An arginine on a short helix stands out from an otherwise largely nonpolar site on ThiS, a thiamine biosynthesis protein from Kocuria. Around it lie prolines, small aliphatic side chains and stretches of accessible backbone.

The target sequence is: MTTDPTTTPPAPSPGPGTSSTPTATVNGSPVPVREGLTLRDMVSELTGRELTARGTSADGAPLGIAVAVDDAVVPRSLWATTPVTAGQGVEIVTAVQGG

The starting design, a 94-residue minibinder, is: SMLRRITRAFDEPGMRERFVELYMEWAGDESPARRRRALRLYDALSRLLHLRLASLRRWGNDYVVRIPRRRSTFYLVFEEVGGELDLTEVIEIR

A model of the two together, with the target as the first chain:
Amino acid sequence: MTTDPTTTPPAPSPGPGTSSTPTATVNGSPVPVREGLTLRDMVSELTGRELTARGTSADGAPLGIAVAVDDAVVPRSLWATTPVTAGQGVEIVTAVQGG
Amino acid sequence: SMLRRITRAFDEPGMRERFVELYMEWAGDESPARRRRALRLYDALSRLLHLRLASLRRWGNDYVVRIPRRRSTFYLVFEEVGGELDLTEVIEIR
Repeated sequence: MTTDPTTTPPAPSPGPGTSSTPTATVNGSPVPVREGLTLRDMVSELTGRELTARGTSADGAPLGIAVAVDDAVVPRSLWATTPVTAGQGVEIVTAVQGG
Repeated sequence: SMLRRITRAFDEPGMRERFVELYMEWAGDESPARRRRALRLYDALSRLLHLRLASLRRWGNDYVVRIPRRRSTFYLVFEEVGGELDLTEVIEIR
């Protein structure tokens, strides 16, 4: 039987009404959003491929991926500087295999 | 207007082959049948641009042209470099 633990009160909480984990949707599924997450990071993680600053495959092979945020296609050249933020709807579109 | 500039750029000599190259890269398919489809799509998209049945969104030096069709929507990405517009991406979303 656990006796009464003596604990120091926790530090002040973040402000009232703070949501738990910020999320965006990726192809309809909720995904946690971390500070500094970019579209390039997201695509790289999903594909396992190393991407250049312009969003092309580092090995030169065709990528075949497009990304839209809130129904607006984002050019590959801007993926490295486009953050993913809470509440956004991200669609990752591939043409290859299964289309 | 920028949409008119883009329409002229899409009509320039060499752009047909550039479009085909990018579309076949997007589709991941080098077949002759895919190439014939790409050529038909180039003609169809050119007509839609001339009819101004497209919308434009600017992202820095990139211009994204959205061209809706009956069963899919095409996006053409142009990058402006040195006053010239270059087609850099072709995307088909069904």

All structures and changes in binding described here come from computer prediction rather than experiment.

In the starting complex, that arginine, target R76, pairs with binder E89. The binder's four strands lie against the target around A66, V73 and P75, while its second helix meets target P62 and A95. Each variant is made from the best design so far, called the parent, and compared with it. All mutations are in the binder.

The first variant combines W26→I, A27→L and I93→M. In the parent, W26 lies across target G64, I65, A66, V93, T94 and A95, while A27 grazes target A95 and I93 rests on target V93. The modelled interaction gets weaker. M93 keeps its partner, but L27 has no steady contact and I26 reaches only target A95. Loss of the broad indole ring is a likely cause, though the three effects are not separated.

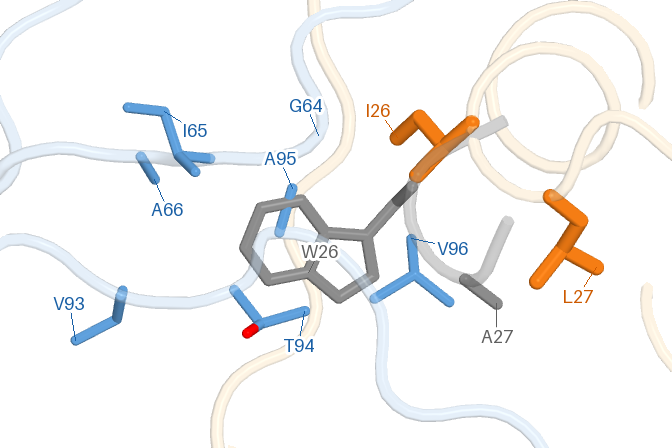
W26→I and A27→L near target G64, I65, A66 and A95, with old side chains in gray, new ones in orange and target residues in blue. These views use one predicted model apiece and draw its polar contacts as dashes; the description keeps to bonds found in a majority of the models.

W26→E alone puts a carboxylate in place of the ring covering that patch. This variant is expected to be a weaker binder. E26 forms a salt bridge with target R76, but the pose shifts: binder D62 loses its hydrogen bond to target S77, and binder E79 its salt bridge to target R54. The new ion pair apparently cannot repay these losses and the missing packing.

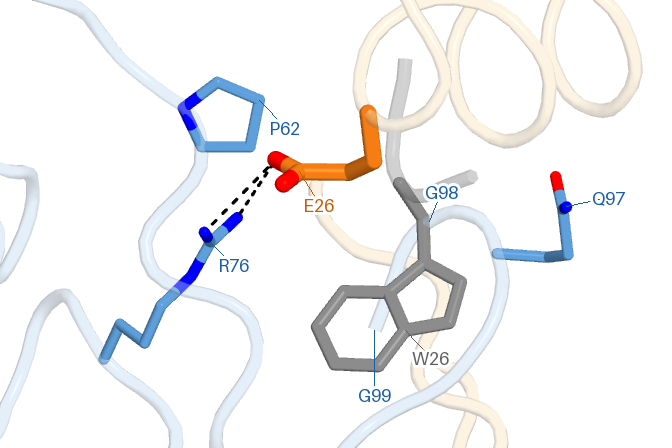
W26→E near target P62 and R76, with the old binder laid onto the new pose.

Next come E25→W, L48→P and W59→V. E25 leans on target P62, and L48, in the third helix, has no steady target contact. W59, in the first strand, hydrogen-bonds to the backbone of target V73 and touches target V74, P75 and L78. The modelled interaction gets much stronger, and this variant becomes the parent. W25 spreads over target P62, L63 and R76, V59 retains target P75 and L78, and P48 stays out of contact. Valine favors strands and may fit here more easily than tryptophan, while proline could adjust the binder's fold, but no single mutation can be credited.

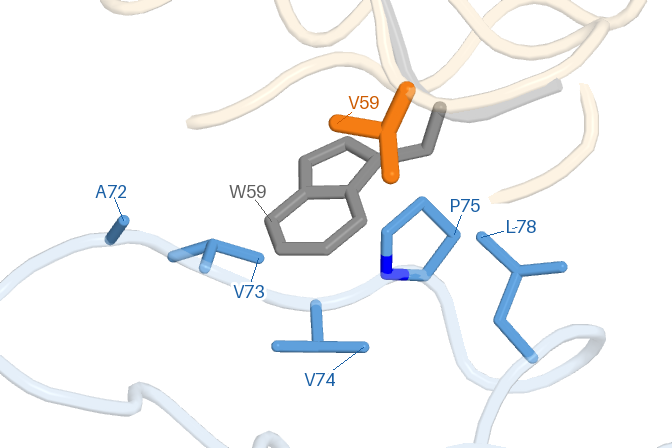
W59→V beside target V73, V74, P75 and L78.

W25→E reverses one of those mutations, removing the ring from target P62, L63 and R76. Predicted binding is about the same, and the parent keeps W25. E25 touches target P62 and forms a salt bridge with target R76, which also gains a backbone hydrogen bond from binder T88. Charge pairing and aromatic packing thus seem comparable here, suggesting that the preceding gain owes more to V59, P48 or both.

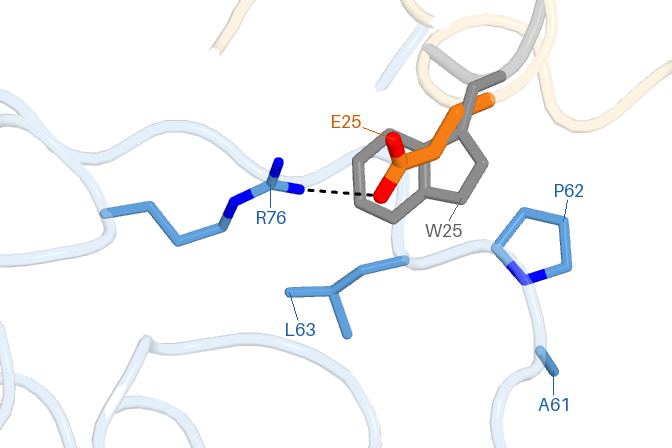
W25→E beside target P62, L63 and R76.

Another variant joins W25→N with V59→L and V77→W. Besides the ring on target P62, L63 and R76, this replaces two valines that rest on target P75, with V59 also meeting target L78. A much weaker binder is expected. The complex cannot be modelled with confidence, so the new contacts are unknown. Larger side chains may crowd the target's proline, though the asparagine could also contribute.

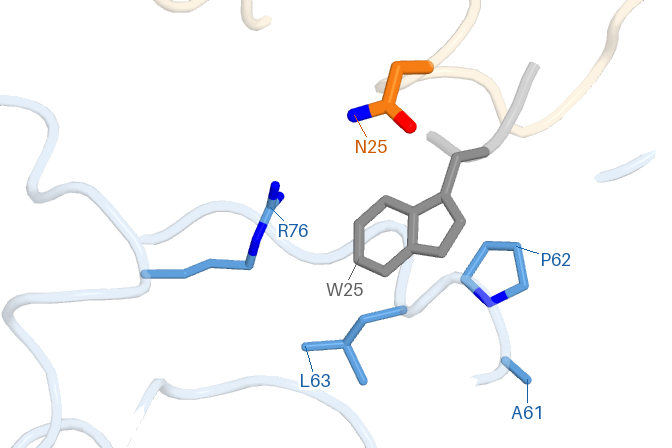
W25→N with target A61, P62, L63 and R76.

R37→P changes a third-helix residue that only brushes G99, the target's last residue. The modelled interaction weakens. P37 makes no lasting target contact, but so small a loss explains little. Proline lacks the amide hydrogen used in helical hydrogen bonding and may disturb the local structure.

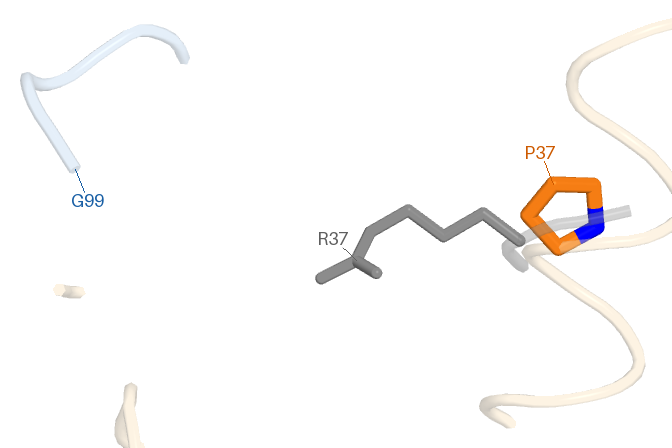
R37→P near target G99.

In the third strand, E79→P replaces the glutamate paired with target R54. The result is a much weaker modelled interaction. The salt bridge disappears, and elsewhere binder W25, V59 and D62 lose their contacts with target L63, L78 and S77, respectively. Such scattered losses suggest that proline distorts the strand as well as removing a charge.

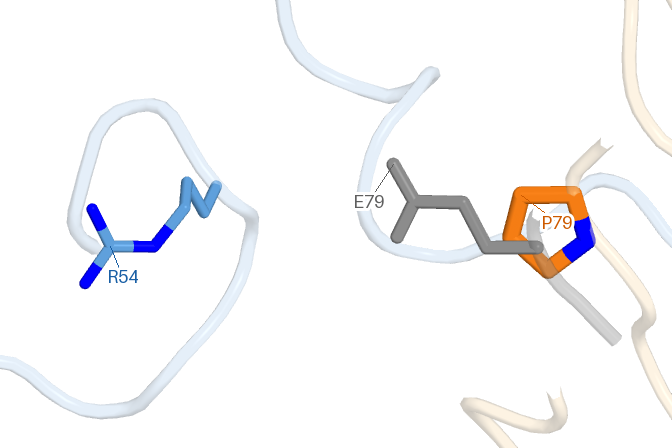
E79→P opposite target R54.

I93→L moves the branch point of a fourth-strand side chain that sits against target V93. The modelled interaction is essentially unchanged, and I93 stays in the parent. Leucine meets the same valine, so this contact probably depends more on nonpolar bulk than on exact shape.

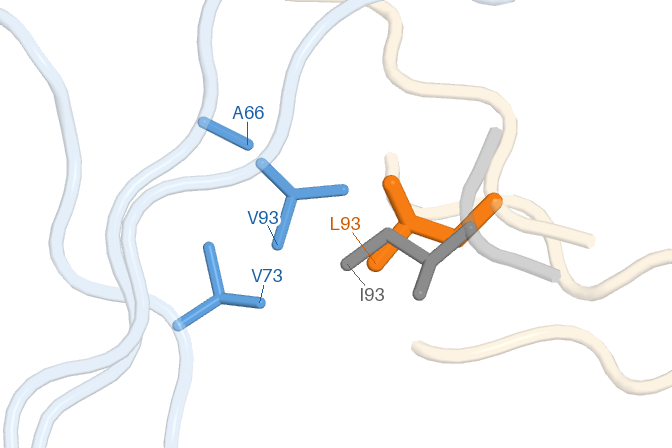
I93→L with target A66, V73 and V93.

W25→E, W26→F and V59→Y are then made together. In the parent, W25 covers target P62, L63 and R76, W26 spans target G64 to A66 plus T94 and A95, and V59 meets target P75 and L78. This combination is expected to bind more weakly. E25 pairs with target R76, binder T88 gains its backbone hydrogen bond to that arginine, and Y59 adds a hydrogen bond to the backbone of target V73. F26, however, reaches only target G64 and A95. Since W25→E alone makes little difference, the smaller ring at 26 or the larger one at 59 is the likelier cause.

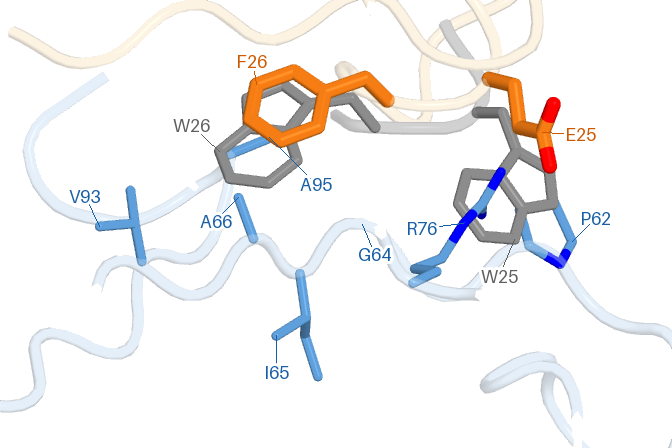
W26→F and W25→E near target P62, G64, R76 and A95.

E89→Y alters the fourth-strand glutamate that lies against target R76, pairing with its charge and hydrogen-bonding to its backbone. The modelled interaction becomes far weaker, and no reliable arrangement of the two proteins emerges. A bulky, neutral phenol presumably cannot reproduce the carboxylate's hold on both side chain and backbone.

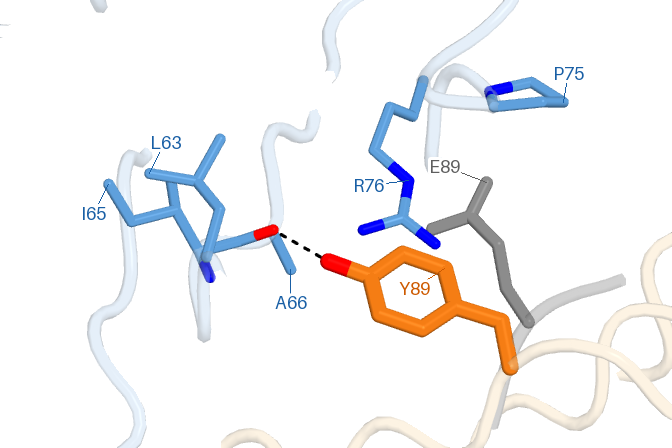
E89→Y with target I65, P75 and R76.

The next variant carries E21→D, W25→E and W26→M, all in the second helix. E21 has no steady partner on the target, whereas the tryptophans cover the surfaces around target P62 and G64. Predicted binding is weaker. D21 remains out of contact, E25 touches only target P62, and M26 keeps target G64, I65 and A66 but misses T94 and A95. Methionine is suitably nonpolar, yet seems too narrow to bridge both sides of the patch.

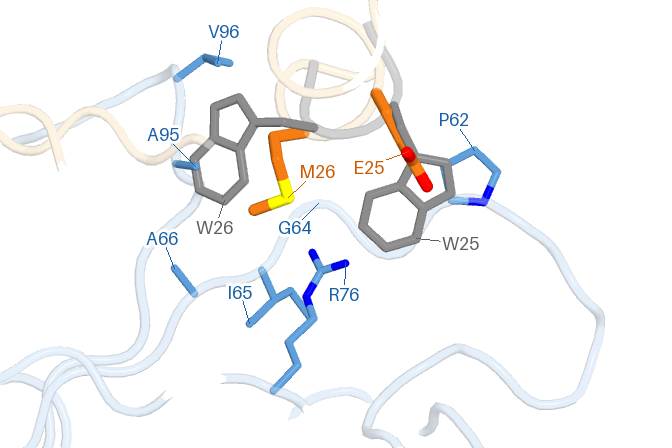
W26→M and W25→E near target P62, G64, I65, A66 and A95.

L22→E, W26→R and V59→F change, in turn, a residue with no steady target contact, the ring between target G64 and A95, and the valine on target P75 and L78. The variant is expected to be a weaker binder. E22 forms a salt bridge with target R76 and F59 adds target V74, but binder W25 loses target L63. R26 touches target A95 and hydrogen-bonds to the backbone of target I65, while bringing its positive charge close to target R76. Repulsion and reduced packing may together outweigh the additions.

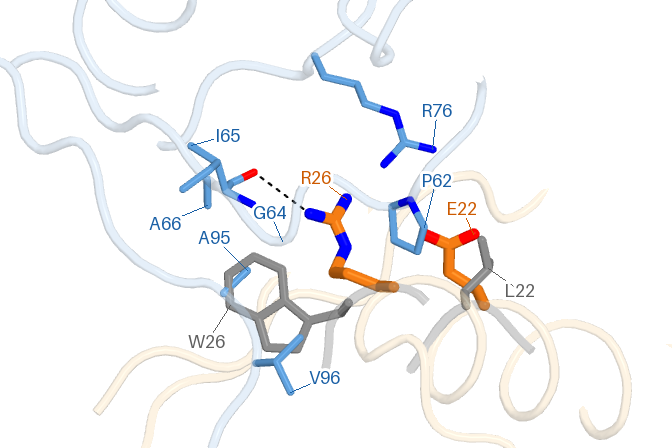
W26→R and L22→E near target I65, R76 and A95.

W26→Q, on its own, sets a polar amide where the indole covers target G64 to A66, T94 and A95. The modelled interaction gets much weaker. Q26 merely skims target P62, G64, R76 and V96. Binder A27 settles against target V96, and binder W25 leaves target L63. Together with W26→E, this supports the inference that the patch needs a broad nonpolar face.

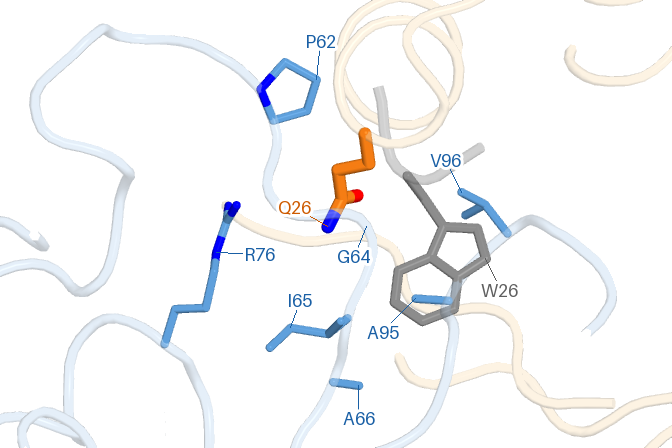
W26→Q among target P62, G64, R76, A95 and V96.

E89→K reverses the charge of the residue that holds the side chain and backbone of target R76. A far weaker binder is predicted, with no dependable pose. Lysine would be expected to repel the arginine, but neutral tyrosine also fares badly here, so loss of the carboxylate is the simplest shared explanation.

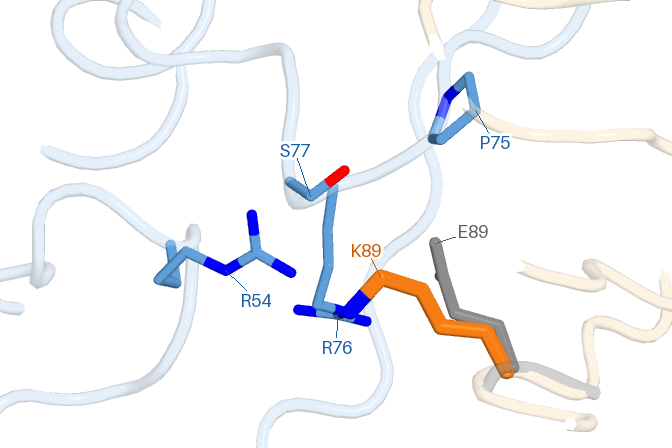
E89→K near target P75, R76 and S77, with the variant laid onto the parent's pose.

R57→L shortens a first-strand side chain that lies against target A72 and removes its charge. The modelled interaction weakens sharply. L57 hardly reaches the alanine. Arginine's length or charge may matter, but this small contact does not account for the size of the effect.

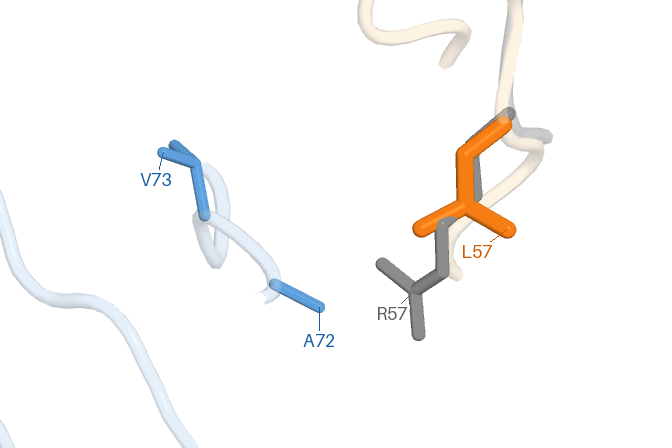
R57→L beside target A72 and V73.

W26→Y, R57→M and E89→W together replace the binder's partners for the target's G64 patch, A72 and R76. The variant is expected to bind much more weakly, and its placement on the target is uncertain. Losing E89 could be enough, judging from the single mutations there, although the other two positions are also sensitive.

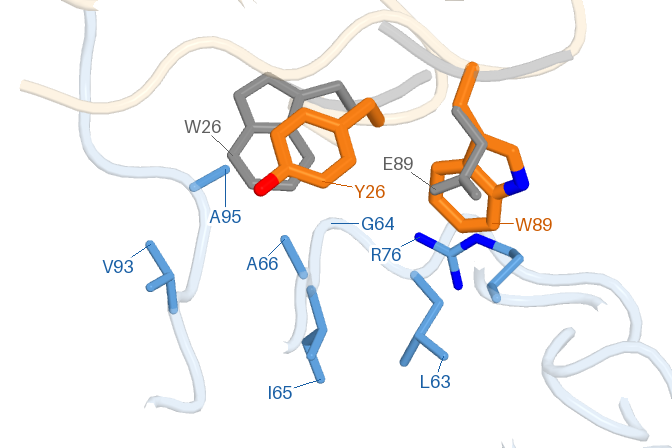
W26→Y and E89→W near target G64, A66, R76 and A95, with the variant laid onto the parent's pose.

A27→H enlarges a second-helix residue that lightly touches target A95. The modelled interaction gets stronger, and the mutation is kept. H27 hydrogen-bonds to the backbone of target V96, and binder R37 gains a hydrogen bond to the backbone of target G99. The polar ring probably helps secure the target's tail through main-chain groups to which neither an alanine side chain nor the earlier leucine could hydrogen-bond.

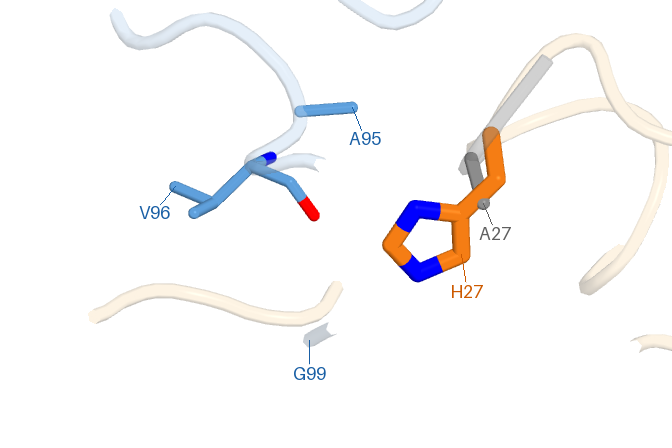
A27→H beside target A95, V96 and G99.

This last variant is the best of the series. It carries E25→W, A27→H, L48→P and W59→V, and is expected to be a much stronger binder than the starting design.

Its sequence is: SMLRRITRAFDEPGMRERFVELYMWWHGDESPARRRRALRLYDALSRPLHLRLASLRRVGNDYVVRIPRRRSTFYLVFEEVGGELDLTEVIEIR

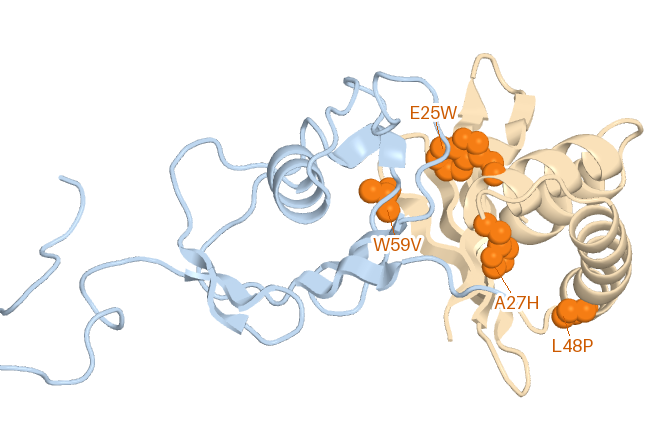
The whole final complex, with the target in pale blue, the binder in pale orange and side chains that differ from the start as orange spheres.

Against this target, the predictions favor a binder with tryptophan at 26, spanning target G64 to A66, T94 and A95, and glutamate at 89, engaging both the charge and the backbone of target R76. They also favor keeping arginine at 57 beside target A72 and glutamate at 79 opposite target R54, though each is compared singly with just one replacement. The best design surrounds target P75 with compact valines at binder positions 59, 64 and 77, and offers hydrogen bonds to the target's tail from binder Y23, H27 and R37. Its P48 makes no steady target contact, and that residue's contribution is not separated from that of V59.

There is latitude at binder position 25, which accepts tryptophan or glutamate, and at 93, which accepts isoleucine or leucine. The predictions disfavor smaller or polar side chains at 26, loss of the carboxylate at 89, and proline at 37 or 79. Extra bulk against target P75 also looks unhelpful, though that evidence comes only from combined mutations.